The target was a winged helix-turn-helix domain-containing protein from Bacteroidales.

Target sequence: MKAKRAIYKLITSNPKVTTAQMADKLNISTRQVQKYLKRLTEQNLIVKEGSRINGSWKILDEEYTDFFGRI

Starting antibody Fv, numbered sequentially along its heavy (H:) and light (L:) chains: VH: QVQLQQSGAELSKPGASVKMSCKASGYTSPNAYMHWIKQRPGQGLEWIGYIILVNGYTEYNQNFKDKATLTADKSSSTAYMELSSLTSEDSAVYYCARDDKSGVYWGQGTTLTVSS VL: DIQLTQSPSSLAVSAGDNVTMSCKSSQSLYDSVFKINLVAWYQQKPGQSPKLLIYWASKRDSGVPDRFTGSGSGTDFTLTISRVQVEDLAIYYCHQAFDGTTFGGGTKLEIK

This is the structural model for those sequences.
């Protein structure tokens, strides 16, 4: 849960952040990062845009972090 | 203002299933979380899970994974919860609660009574 | 599992008193990435649905009077109601969203 929120914030700060950069920053495996990216995508919070090599993340609900944790 | 209207009281027998609904009206954000909460008489609040209306994604409290099933009909802004294999322990008020960018909203509750 | 322990379980006070109630968590609820405590306080008046009062430990929800104050960090959190009024008769629940969602057992406030 904490790692998922950390990944969301890293993407907010740098939409071009890579899986390797996130894994290094958070000291977790790239497999764990990909698991949390999948959950964030399923929760309709992010989407990957562009090519696999040159794509970037898009935040789908920029106001979410202002209100999360209320329920 | 968002309002949540829950379906009416239910009287069920042990072993049966029941499906209750929660309809949102007013301005609604597409990225909304619809939570379900159980409250037995004289007891506290127990989180069941949530569903995201836009895509049907669900998360459950582990204690409810084999008890509750959450679904939604995005076109009618309605969330559903089905409770299976009912026992007397399922007798409670069940709330839906919506969390979105405009605020936190609670339904009025649906009372379920399971009696032999 | 994160457990929330509220105390006292009930209390009775006179209108105009100040009251304080406690919520203690089995784990820290501080999110160091967002620098917030993922704690909320809910009010449930008799026969009514719960109502959000405070989120992120100390931020009042819209329309909540400033006599309701949330404080604390980490594992220990407090709801303070200054100049308690008759309409404050309710059960107060703390809530965590740090990992899953958990409600405390509640504190019942009665007005003498």
């Amino acid at each position: 849960m904490k790692a998922k929120r950390a990944i969301y914030k890293l993407i907010t700060s740098n939409p071009k952040v890579t899986t390797a950069q996130m894994a290094d920053k958070l000291n977790i495996s790239t497999r764990q990062v990909q698991k949390y990216l999948k959950r964030l995508t399923e929760q309709n919070l992010i989407v990957k845009e562009g090519s696999r090599i040159n794509g970037s993340w898009k935040i789908l609900d920029e106001e979410y972090t202002d209100f999360f944790g209320r329920i | 203002q968002v309002q949540l209207q829950q379906s009416g009281a239910e009287l069920s027998k042990p072993g049966a299933s029941v499906k209750m609904s929660c309809k949102a009206s007013g301005y609604t954000s597409p990225n909304a979380y619809m939570h379900w909460i159980k409250q037995r008489p004289g007891q506290g609040l127990e989180w069941i899970g949530y569903i995201i209306l836009v895509n049907g994604y669900t998360e459950y409290n582990q204690n409810f994974k084999d008890k509750a099933t959450l679904t939604a009909d995005k076109s009618s802004s309605t969330a559903y919860m089905e409770l299976s294999s009912l026992t007397s322990e399922d007798s409670a008020v069940y709330y839906c609660a919506r969390d979105d960018k405009s605020g936190v909203y609670w339904g009025q509750g649906t009372t379920l009574t399971v009696s032999s | 599992d994160i457990q929330l322990t509220q105390s006292p379980s009930s209390l009775a006070v006179s209108a105009g008193d100040n009251v304080t109630m406690s919520c203690k968590s089995s784990q820290s609820l501080y999110d160091s990435v967002f620098k917030i405590n993922l704690v909320a306080w809910y009010q449930q008046k008799p026969g009514q649905s719960p109502k959000l009062l405070i989120y992120w430990a100390s931020k009042r929800d819209s329309g909540v009077p400033d006599r309701f104050t949330g404080s604390g960090s980490g594992t220990d959190f407090t709801l303070t109601i200054s100049r308690v009024q008759v309409e404050d008769l309710a059960i107060y629940y703390c809530h965590q969203a740090f990992d899953g969602t958990t409600f405390g057992g509640g504190t019942k406030l009665e007005i003498k």

Every structure and outcome below reflects a computed view of the interface, and none was measured experimentally.

## Trial 1

Mutating H:His35 to Trp, H:Val54 to Ser and L:His95 to Trp was predicted to be damaging relative to the starting design, the initial reference. Both histidines had packed against target Ile71, and the valine against target Asn44. The variant could not be placed reliably. Two bulky indoles may have crowded the same isoleucine, although the serine could also have contributed.

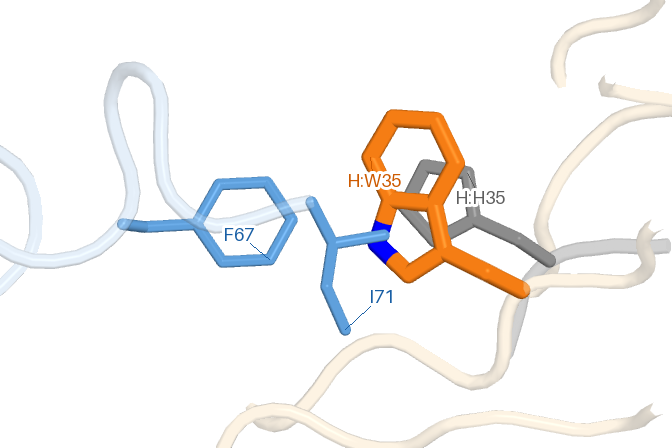
H:His35 to Trp near target Phe67 and Ile71, with the old side chain gray, the new one orange and target residues blue. In every panel, a dashed line is a polar contact in that particular model; the text counts only contacts that most of the models share.

## Trial 2

H:Asn31 to Asp, H:Tyr50 to Asp and L:Asp99 to Ala together scored below the reference. H:Asn31 had hydrogen-bonded to target Asp61 and H:Tyr50 to target Gln43, while L:Asp99 had grazed target Met1. No dependable complex emerged. Plausible causes were repulsion from target Asp61 and the loss of the tyrosine's reach.

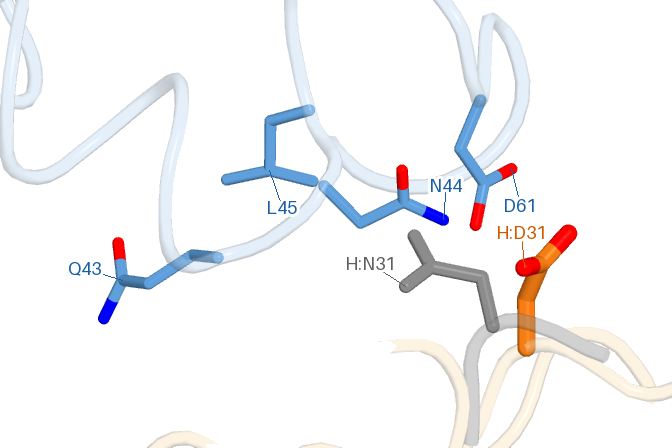
H:Asn31 to Asp, overlaid on the reference pose, with target Gln43, Asn44, Leu45 and Asp61.

## Trial 3

With H:Asn55 to Leu and L:Tyr55 to Asp, predicted affinity fell. The asparagine, in CDR-H2, had hydrogen-bonded to the backbone of target Glu42, and the framework tyrosine had rested against target Arg70. The new contacts were uncertain, but a leucine side chain cannot form that bond, and aspartate, despite its complementary charge, lacks a broad packing face.

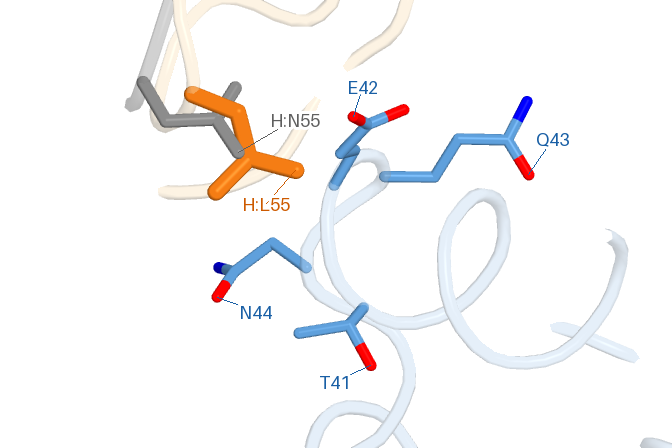
H:Asn55 to Leu, overlaid on the reference pose, beside target Thr41 through Asn44.

## Trial 4

H:Gly103 to Arg, L:Ser32 to Arg and L:Phe34 to Ala were predicted to be tolerated, scoring about level with the reference, which was retained. H:Arg103, like the glycine, only brushed target Arg70. In CDR-L1, L:Arg32 lost the serine's hydrogen bond to target Lys2, and removing the phenyl ring reduced packing against target Arg5, Lys9 and Phe68 to a marginal contact with Lys9. New hydrogen bonds, from H:Tyr33 to target Gln43 and from the L:Ala97 backbone to target Arg5, may have compensated.

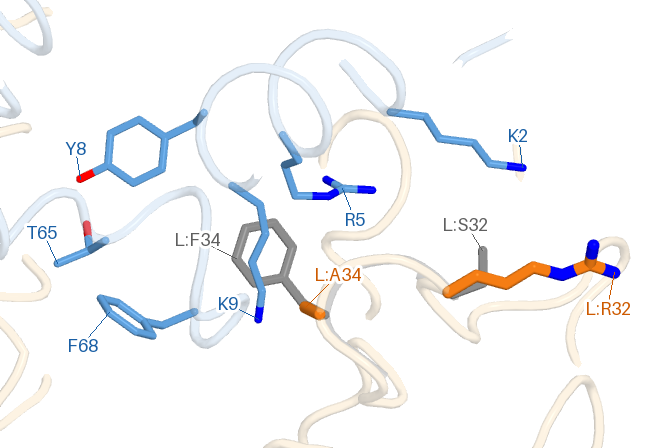
L:Phe34 to Ala and L:Ser32 to Arg, with target Lys2, Arg5, Lys9 and Phe68.

## Trial 5

Changing H:Asn55 to Phe and H:Glu59 to Pro lowered predicted affinity. Neither new side chain could reproduce its predecessor's interaction, respectively a hydrogen bond to the target Glu42 backbone and a salt bridge with target Arg39. Proline may also have strained the strand, though the modelled arrangement was too uncertain to tell.

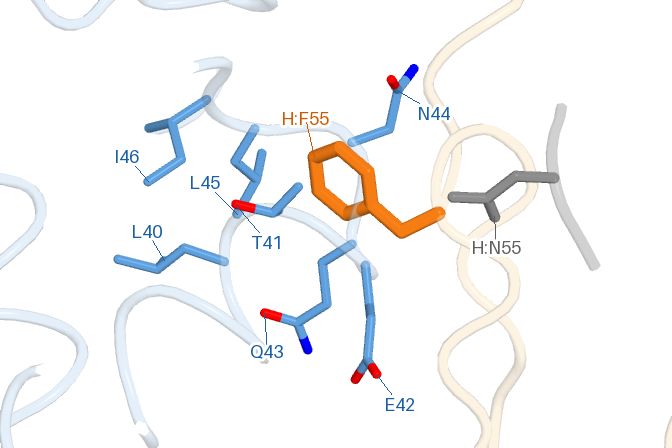
H:Asn55 to Phe, overlaid on the reference pose, alongside target Leu40 through Ile46.

## Trial 6

The combination of H:Glu59 to Phe, L:Ala40 to Ser and L:Ala97 to Gly was predicted to be damaging. L:Ala40 had scarcely reached target Arg70, whereas L:Ala97 had packed against target Gly69. The variant's position was unresolved. Again removing the charge facing target Arg39 was a likely cost, and glycine may have loosened CDR-L3.

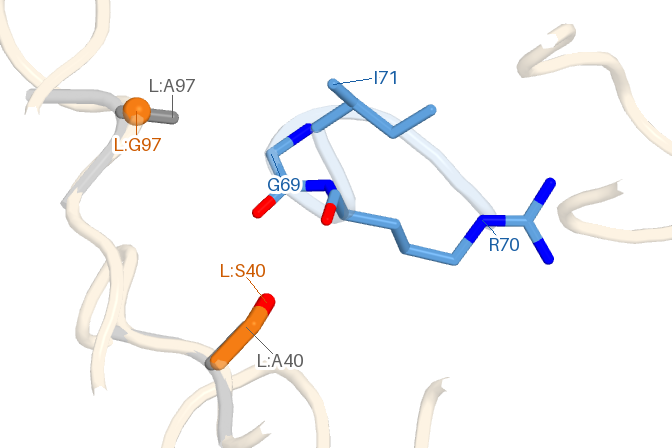
L:Ala97 to Gly and L:Ala40 to Ser, overlaid on the reference pose, with target Gly69, Arg70 and Ile71.

## Trial 7

A variant carrying L:Leu38 to Tyr and L:Asp99 to Tyr scored below the reference. The leucine had lain against target Phe68, and the aspartate had skimmed target Met1. No trustworthy new contacts could be assigned. The larger ring may have fitted poorly beside target Phe68, or losing an acid near the target's basic N-terminus may have mattered.

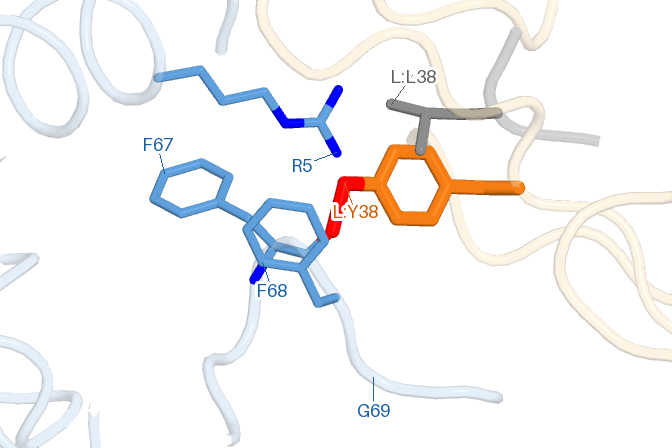
L:Leu38 to Tyr, with target Arg5, Phe67, Phe68 and Gly69.

## Trial 8

After mutation of L:Phe34 to Leu and L:Leu38 to Met, predicted affinity fell. Both original residues had contacted target Phe68, and the variant lacked a well-defined orientation. Hydrophobicity alone seemed insufficient here. Since L:Ala34 had been tolerated in Trial 4, the methionine was suspect, but neither mutation was tested alone.

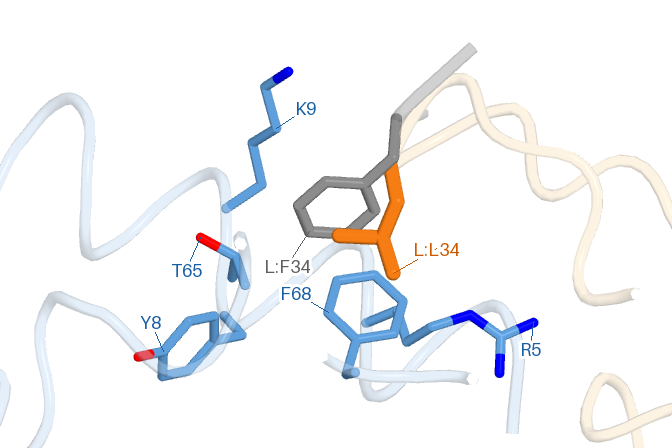
L:Phe34 to Leu, overlaid on the reference pose, near target Arg5, Lys9 and Phe68.

## Trial 9

H:Tyr50 to Phe, H:Gly103 to Ala and L:Asp31 to His were jointly predicted to be damaging. They removed the hydroxyl bonded to target Gln43, added a methyl near target Arg70 and eliminated a carboxylate paired with target Arg5. Either polar loss could have been responsible, but no reliable structure was obtained.

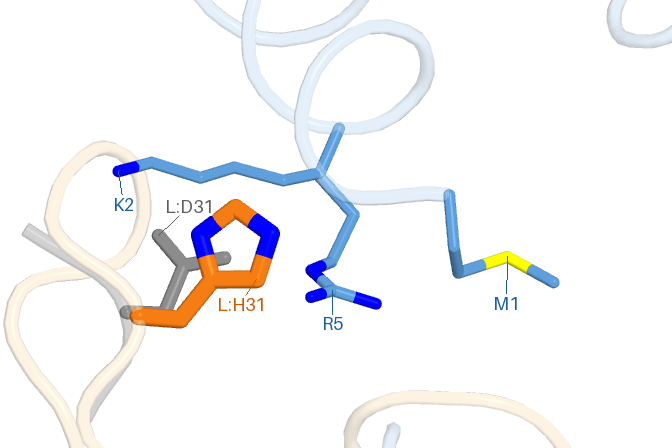
L:Asp31 to His, overlaid on the reference pose, with target Met1, Lys2 and Arg5.

## Trial 10

L:Phe34 to Tyr with L:Asp99 to Glu was predicted to be advantageous, and this variant became the reference. The tyrosine kept the packing against target Arg5 and Lys9 but not Phe68, and the glutamate remained at the fringe of target Met1. Elsewhere, H:Tyr33 gained a hydrogen bond to the target Gln43 backbone. Contacts at the mutated sites did not explain the improvement.

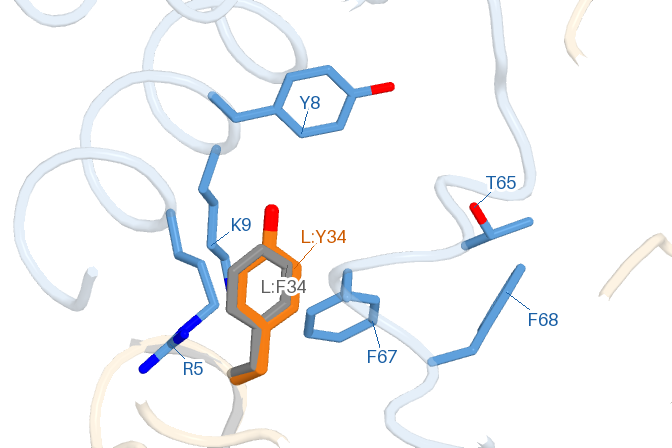
L:Phe34 to Tyr among target Arg5, Tyr8, Lys9, Thr65 and Phe68.

## Trial 11

H:Tyr57 to Arg, H:Asp100 to Glu and L:Phe98 to Ser scored far below the new reference. The tyrosine had covered target Glu42 and Gln43, while the backbones of H:Asp100 and L:Phe98 had bonded to target Arg70 and Arg5, respectively. The variant had no credible placement. Lost aromatic packing, a positive charge near target Lys38 and Arg39, or shifted CDR3 loops might have contributed.

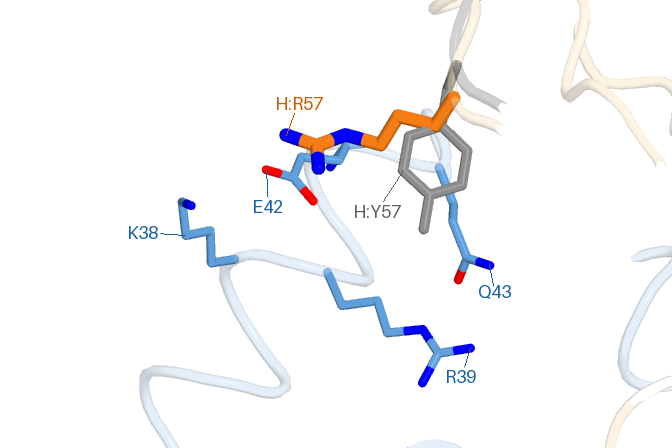
H:Tyr57 to Arg, overlaid on the reference pose, with target Lys38, Arg39, Glu42 and Gln43.

## Trial 12

With L:Val33 to Ala and L:Phe98 to Asp, predicted affinity rose, and both mutations were kept. L:Asp98 preserved the backbone hydrogen bond to target Arg5, packed against target Lys2 and formed salt bridges with both, suggesting that an acid suited this basic helix. L:Ala33 still contacted target Ala6 and kept its backbone bond to target Lys9, but no longer packed against that lysine. The L:Ser28 backbone gained a bond to target Lys2, while H:Tyr33 lost its bond to target Gln43.

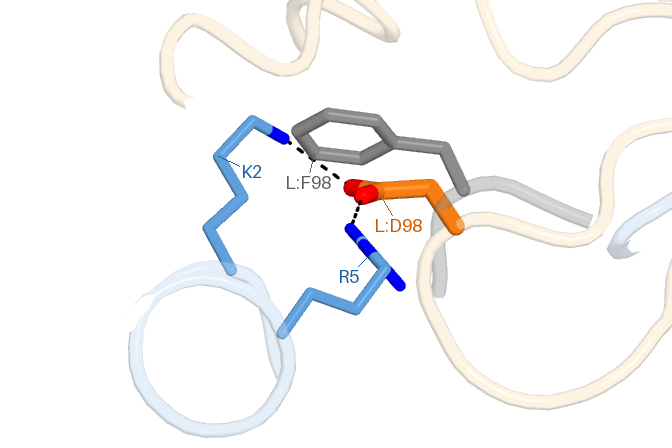
L:Phe98 to Asp beside target Lys2 and Arg5.

## Trial 13

The CDR-H1 mutations H:Pro30 to Lys, H:Ala32 to Ile and H:Tyr33 to Trp scored above the reference and were carried forward. Where the tyrosine had only grazed target Gln43, Leu45 and Tyr64, the larger indole packed against them, probably filling the space better. The other two positions made no persistent target contact before or after, but may have reshaped the loop. L:Asp61 also gained a salt bridge with target Arg70.

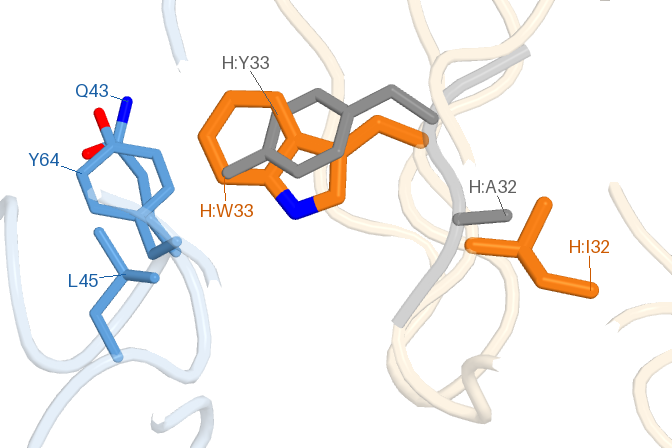
H:Tyr33 to Trp and H:Ala32 to Ile, with target Gln43, Leu45 and Tyr64.

## Trial 14

H:Asp99 to Asn, L:Val39 to Phe and L:Ala97 to Ser were predicted to be advantageous and entered the reference. H:Asn99 exchanged packing and a salt bridge with target Arg70 for packing against target Phe67 and a hydrogen bond to the target Ile71 backbone. L:Ser97 replaced the alanine's packing with a bond to the backbone of target Gly69, which L:Phe39 newly brushed.

Hydrogen bonds also appeared from H:Ser29 to target Glu63 and from L:His95 to the target Arg70 backbone. H:Asp100 lost its bond to that arginine, and L:Trp56 its packing against target Asp66 and Phe67. Better pairing with the target's C-terminal backbone may have outweighed these losses.

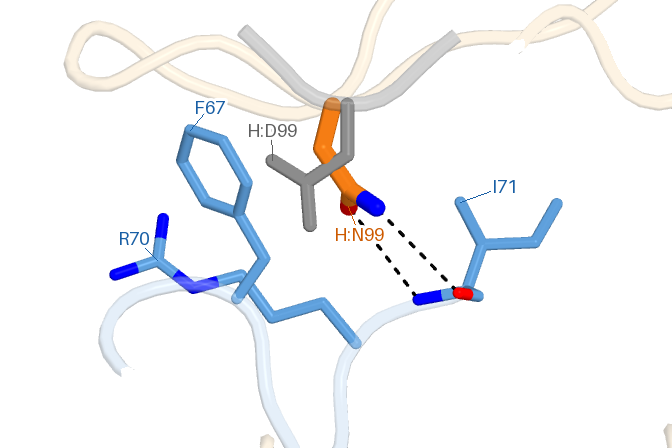
H:Asp99 to Asn near target Phe67, Arg70 and Ile71.

## Trial 15

On mutating H:Ile52 to Leu and L:Tyr34 to Thr, predicted affinity fell sharply. The leucine preserved packing against target Gln43. The tyrosine had by then been hydrogen-bonded to the target backbone at Arg5 and Lys9, and packed against both as well as target Thr65 and Phe68. Threonine retained only the Lys9 and Phe68 packing. H:Ser29, H:Asn99 and L:Ala33 also lost their hydrogen bonds to the target, although the L:Tyr30 backbone gained one to target Lys2. Losing the tyrosine seemed the likelier cause, but the earlier tolerance of alanine suggested that its importance depended on context.

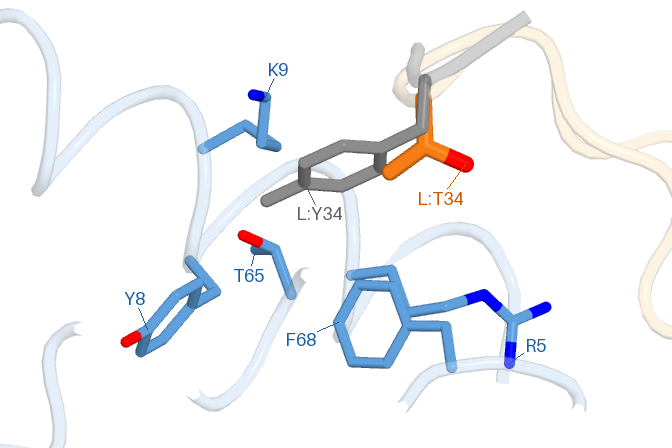
L:Tyr34 to Thr, with target Arg5, Tyr8, Lys9, Thr65 and Phe68.

## Final design and target preferences

The Trial 14 variant was the best overall. It combined the mutations of Trials 10, 12, 13 and 14, and its confidently modelled interface scored far above that of the starting design.

Final sequence: VH: QVQLQQSGAELSKPGASVKMSCKASGYTSKNIWMHWIKQRPGQGLEWIGYIILVNGYTEYNQNFKDKATLTADKSSSTAYMELSSLTSEDSAVYYCARNDKSGVYWGQGTTLTVSS VL: DIQLTQSPSSLAVSAGDNVTMSCKSSQSLYDSAYKINLFAWYQQKPGQSPKLLIYWASKRDSGVPDRFTGSGSGTDFTLTISRVQVEDLAIYYCHQSDEGTTFGGGTKLEIK

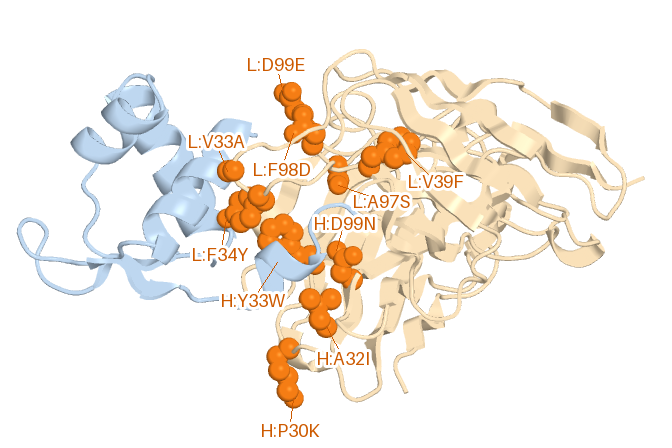
The final complex, with the target pale blue, the binder pale orange and side chains differing from the start as orange spheres.

At the target's basic N-terminal helix, the predictions favored acids at L:31 and L:98, with tyrosine at L:34 lying across target Arg5 and Lys9. Around target Arg39 to Leu45, they favored a large aromatic at H:33 and retention of H:Tyr50, H:Asn55, H:Tyr57 and H:Glu59. At the target's C-terminal tail, they favored neutral hydrogen-bonding side chains at H:99 and L:97, supported by packing from H:His35, L:His95, L:Leu38 and L:Tyr55.

The predictions disfavored combinations that added bulk around target Ile71, replaced L:Leu38, removed the polar partners of target Arg5, Arg39, Glu42 or Gln43, or placed like charges near target Asp61 or Arg39. Because every trial changed several residues, each single-position preference remained an inference.